Sequence variants of a nanobody designed against bacterial ureidoglycolate lyase

The site on bacterial ureidoglycolate lyase posed a problem of mixed chemistry: hydrophobic side chains lay beside a glycine-rich stretch and several acidic residues, so a binder had to cover nonpolar surface while accommodating polar groups. All structures and binding effects described here were inferred by computation, and none was measured.

Target sequence: MVFEFVPKKLTKDSFKPFGQVIERDGAERILINQGTTERFHDLANIDIKSNNGFPMISIFRGQPRPEPIKIKMMERHPLGSQAFMPLQNKSYYIVVAEEAAEVGPEDLNIFFATGNQGVNYNRNIWHHPLLVSQKNHEFLVIDRGGLEDNCEEHWFTEKQGFAQLNIK

Starting nanobody (VHH) sequence: QWQLVESGGGLVQAGGSLRLSCTASGFTDFIIIMGWYRQTAGNEREWVALIRSNGVTQYADSVKGRFTISRDNAKNTVYLQMNSLKPEDTAVYYCTAPVFGPSNSLKAYWGQGTPVTVSS

Residues were numbered sequentially along each chain. Each candidate was compared with its parent, the best design up to that point.

Introducing glutamate in place of Ser103 and tyrosine in place of Asn104 into the binder's CDR3 left predicted affinity about unchanged. Ser103 had hydrogen-bonded to target Glu153, whereas glutamate only grazed target Glu75, Glu153 and Trp155. Position 104 traded contact with target Phe60 for target Pro129. Losses and gains may have balanced, and the parent was retained.

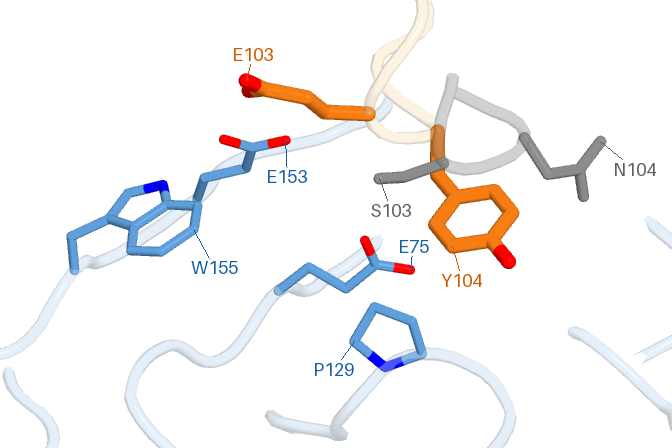
Glutamate in place of Ser103 and tyrosine in place of Asn104 (old side chains gray, new orange), with target Glu75, Pro129, Glu153 and Trp155 (blue). The close-ups each come from a single predicted structure, whose polar contacts are dashed; the text counts only contacts that most of the models share.

With glutamine in place of Leu106 in CDR3, the binder was predicted to grip the target more tightly. Leucine had merely brushed the surface. Gln106 hydrogen-bonded to the backbone of target Gly146 and lay against target Asn150, with which it also formed a backbone-to-backbone hydrogen bond. An amide probably suited these backbone polar groups better than a hydrocarbon did. This candidate became the parent.

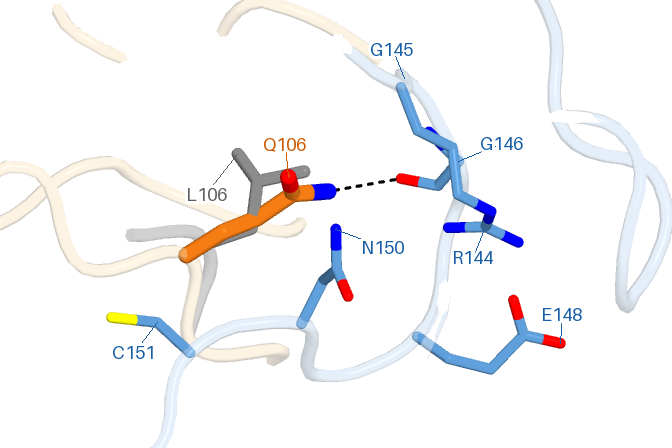
Glutamine in place of Leu106, with target Arg144, Gly146 and Asn150.

Carrying valine in place of Ile33 in CDR1, the modelled complex appeared more stable. Valine preserved the contacts with target Phe54 and Leu147 but gave up target Gly146. Being one carbon smaller, it may have fitted more comfortably between the two hydrophobic side chains. The mutation was kept.

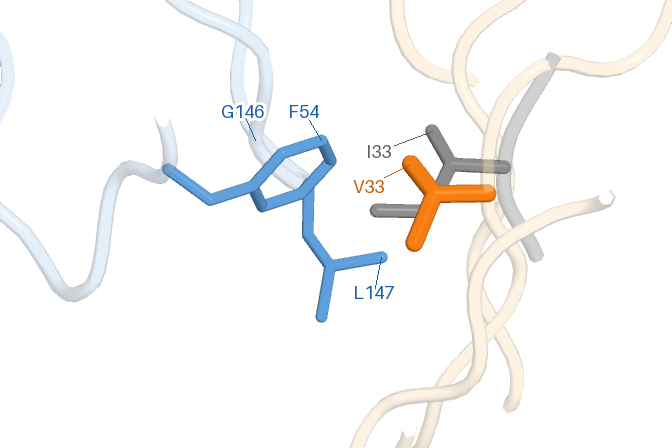
Valine in place of Ile33, with target Phe54, Gly146 and Leu147.

Introducing lysine in place of Ala108 in CDR3 decreased predicted affinity. Both residues rested against target Glu148 and hydrogen-bonded through their backbone to target Asp149, and lysine formed no salt bridge with either. Binder Asn104 even gained a backbone hydrogen bond to target Glu153, so the contacts did not explain the decline. Alanine was retained.

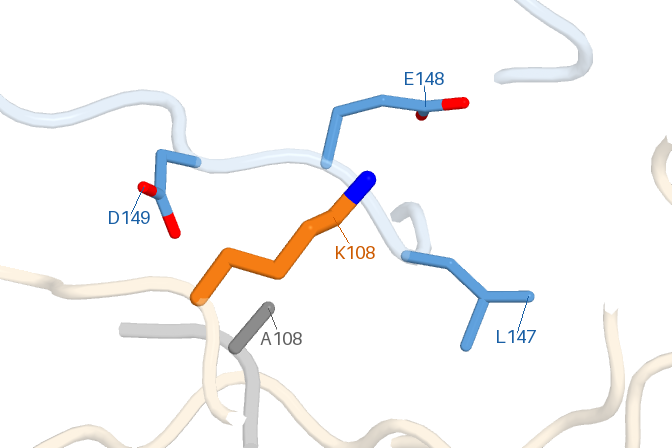
Lysine in place of Ala108, with target Leu147, Glu148 and Asp149.

With lysine in place of Leu50 in CDR2, the binder was expected to grip far more loosely. Leucine had touched both Phe54 and Leu147 of the target. Lysine kept Leu147 and hydrogen-bonded to the backbone of target Asn52, but lost Phe54. Confining a charge beside hydrophobic side chains probably cost more than the bond returned, and the mutation was discarded.

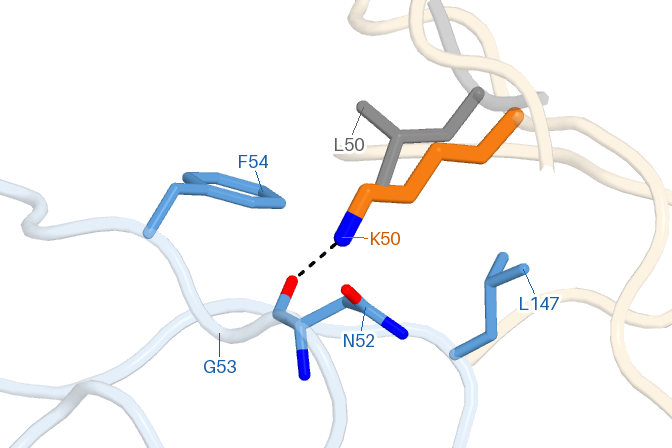
Lysine in place of Leu50, with target Asn52, Phe54 and Leu147.

Carrying phenylalanine in place of both Ile32 in CDR1 and Ser103 in CDR3, the computed complex appeared more stable. Phe32 kept isoleucine's contact with target Met56 and added target Phe54. Phe103 lay against target Trp155, whereas serine in this parent had only skimmed target Glu153. Either new aromatic pairing could have contributed, and both mutations were carried forward.

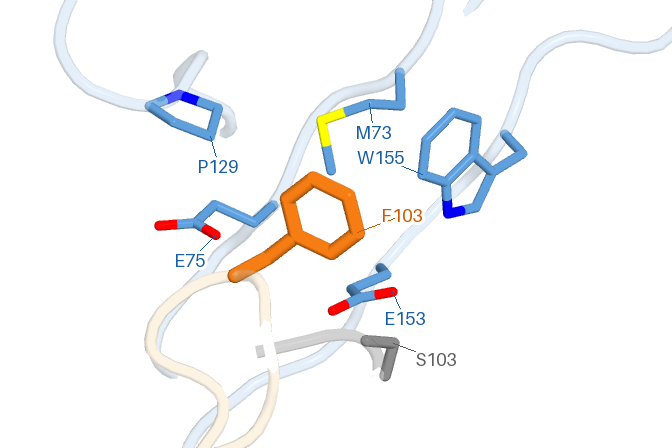
Phenylalanine in place of Ser103, with target Pro129, Glu153 and Trp155.

Introducing aspartate in place of both Phe100 and Phe103 in CDR3 greatly decreased predicted affinity. Position 100 lost its faint contact with target Met56, position 103 left target Trp155 and just reached target Glu153, and binder Gln106 no longer lay against target Asn150. Lost nonpolar contact and added negative charge near an acidic surface were both plausible causes. Neither mutation was kept.

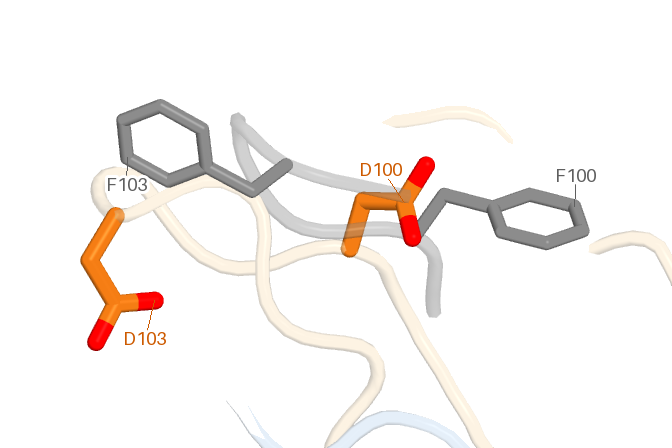
Aspartate in place of Phe100 and Phe103, with no target residue near enough to be drawn.

With tryptophan in place of Arg52 in CDR2, the predicted grip was far looser. Arginine had lain against target Phe54, but the variant could not be positioned reliably, leaving no new contacts to interpret. A rigid indole may not have fitted where a flexible side chain had. Arginine was retained.

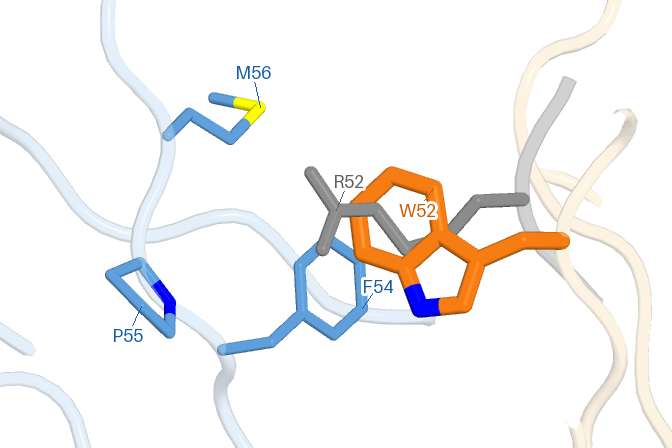
Tryptophan in place of Arg52, with target Phe54, Pro55 and Met56.

Carrying asparagine in place of Leu50 in CDR2 and valine in place of Pro98 in CDR3, the modelled complex appeared more stable. Both positions still touched target Leu147, although position 50 lost target Phe54. Elsewhere in the binder, Phe32 reached target Gly145, Arg52 hydrogen-bonded to the backbone of target Pro55, and Gln58 met target Phe54. These gains suggested a resettled interface, attributable to neither mutation alone. This candidate became the parent.

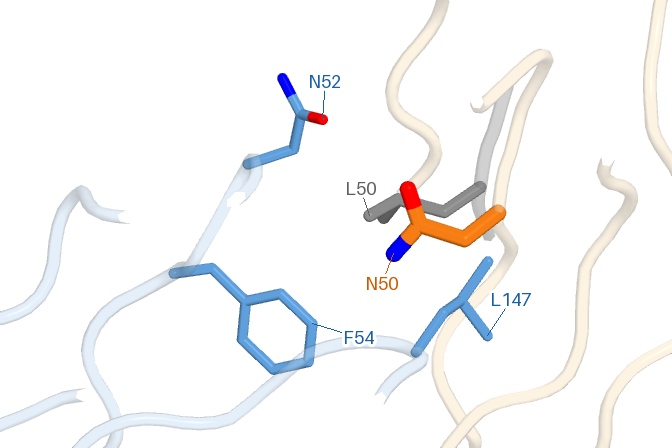
Asparagine in place of Leu50, with target Asn52, Phe54 and Leu147.

Introducing methionine in place of Val33 in CDR1 and arginine in place of Phe100 in CDR3 sharply decreased predicted affinity. Methionine added target Gly146 to valine's contacts, while arginine scarcely reached target Met56, against which Phe100 had rested in this parent. Binder Phe32 lost target Phe54 and Gly145, and binder Arg52 lost its bond to target Pro55. Crowding at position 33, the loss of a ring at position 100, or both may have been responsible. The pair was discarded.

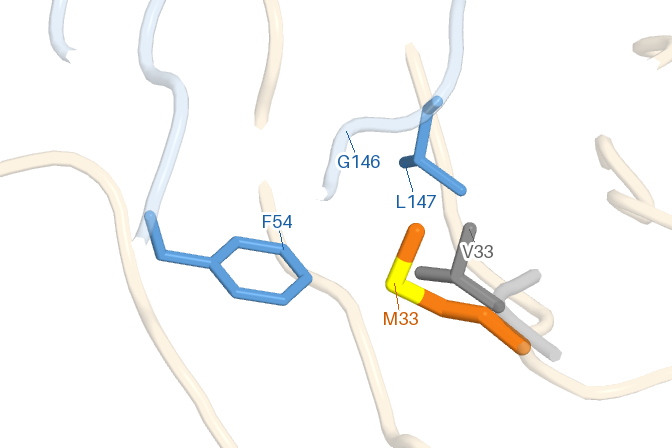
Methionine in place of Val33, with target Phe54, Gly146 and Leu147.

With methionine in place of Gln58 in CDR2 and serine in place of Phe103 in CDR3, the binder was predicted to grip about as tightly as the parent. Methionine touched target Phe54 as glutamine had. Serine exchanged contacts with target Pro129 and Trp155 for a hydrogen bond to target Glu153, apparently an even trade. The parent stood.

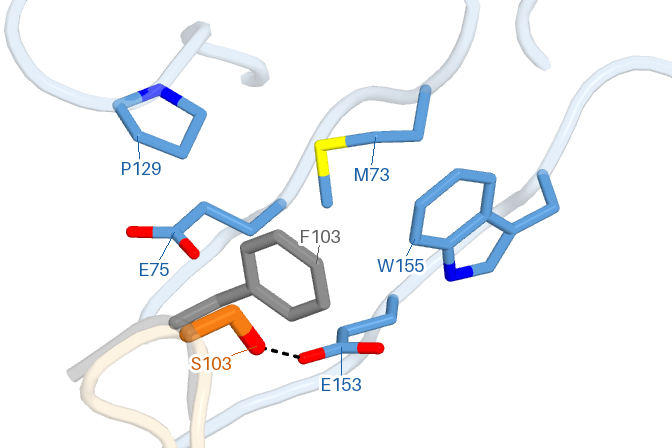
Serine in place of Phe103, with target Pro129, Glu153 and Trp155.

Carrying phenylalanine in place of Asn104 and isoleucine in place of Ser105 in CDR3, the computed complex appeared about as stable as the parent's. Position 105 stayed against target Cys151, but position 104 left target Phe60 without finding another lasting partner, and binder Phe103 lost target Pro129 and Trp155. The contacts did not explain why these losses were tolerated. Neither mutation was adopted.

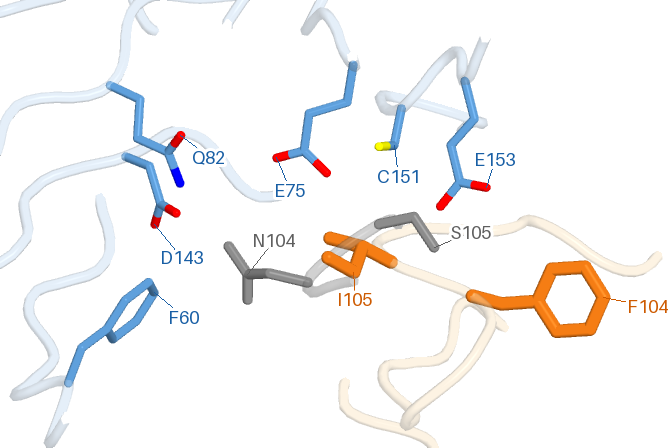
Phenylalanine in place of Asn104 and isoleucine in place of Ser105, with target Phe60, Cys151 and Glu153.

Introducing serine in place of Phe103 alone left predicted affinity essentially unchanged. A hydrogen bond to target Glu153 again replaced the ring's contacts with target Pro129 and Trp155. This hinted that Phe32 had mattered more in the earlier phenylalanine pair, although the parent had since changed. Phe103 was retained.

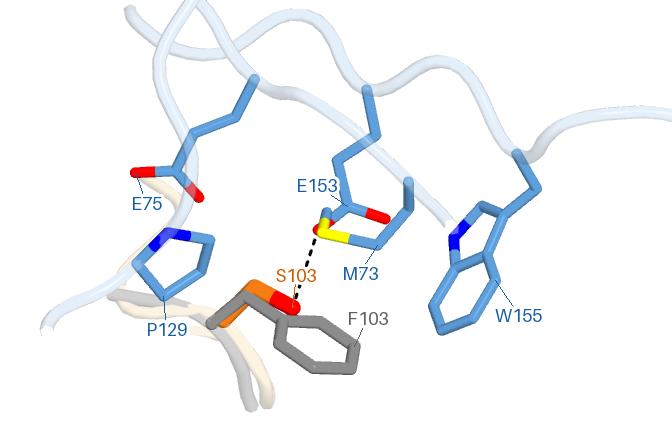
Serine in place of Phe103, with target Met73, Glu75, Pro129, Glu153 and Trp155.

With phenylalanine in place of Asn50 in CDR2 and histidine in place of Gln106 in CDR3, the binder was expected to grip more loosely. Histidine reproduced glutamine's interactions in this parent, bonding to the backbones of target Arg144 and Asn150. Phe50 kept target Leu147 and added target Phe54, but binder Gln58 lost that same residue and binder Phe103 lost target Pro129. The larger ring at position 50 may have displaced Gln58, although a cost from histidine could not be excluded. Both mutations were discarded.

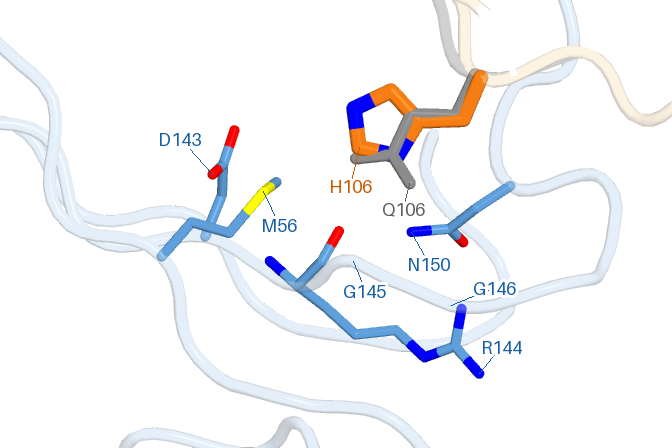
Histidine in place of Gln106, with target Arg144, Gly146 and Asn150.

Carrying alanine in place of Val98 in CDR3, the modelled complex appeared about as stable as the parent's. Valine had pressed against target Leu147, whereas alanine only grazed it and target Gly146, suggesting that close packing here contributed little. Valine was retained.

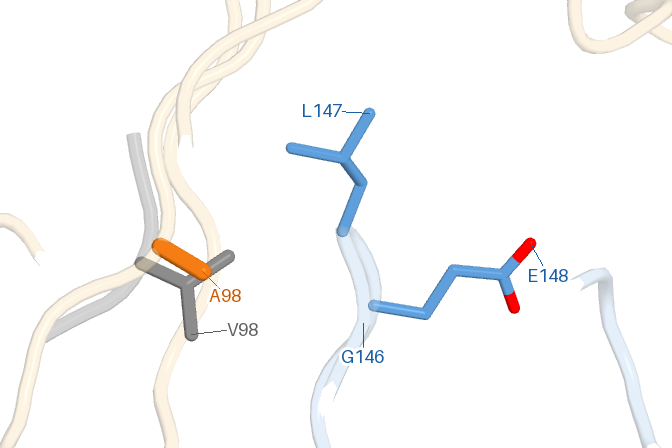
Alanine in place of Val98, with target Gly146, Leu147 and Glu148.

The best design overall differed from the start by Phe32, Val33, Asn50, Val98, Phe103 and Gln106. It was predicted to bind far better than the starting nanobody, and its interface was modelled with confidence.

Final sequence: QWQLVESGGGLVQAGGSLRLSCTASGFTDFIFVMGWYRQTAGNEREWVANIRSNGVTQYADSVKGRFTISRDNAKNTVYLQMNSLKPEDTAVYYCTAVVFGPFNSQKAYWGQGTPVTVSS

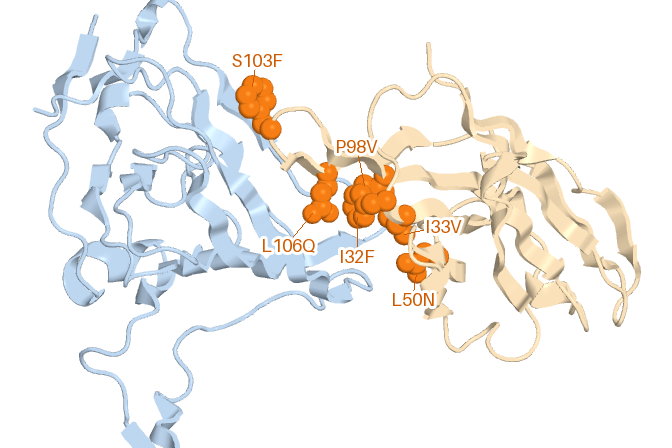
The whole final complex, with the target pale blue, the binder pale orange and side chains differing from the start shown as orange spheres.

Overall, the predictions favored a binder that enclosed target Phe54 and Leu147. On the binder, this meant an aromatic ring at position 32, a compact hydrophobic residue at 33, an uncharged side chain of modest size at 50, and arginine at 52. Binder Tyr37, Trp47 and Thr96 also lined target Leu147 but were never varied. Along the target segment from Arg144 to Asn150, the predictions favored a side chain able to bond to backbone at binder position 106, and alanine over lysine at 108. Binder Phe100 covered target Met56, while binder positions 58, 98 and 103 to 105 tolerated some variation. The changes most strongly disfavored were lysine at 50, tryptophan at 52, and charged replacements of Phe100 paired with methionine at 33 or aspartate at 103.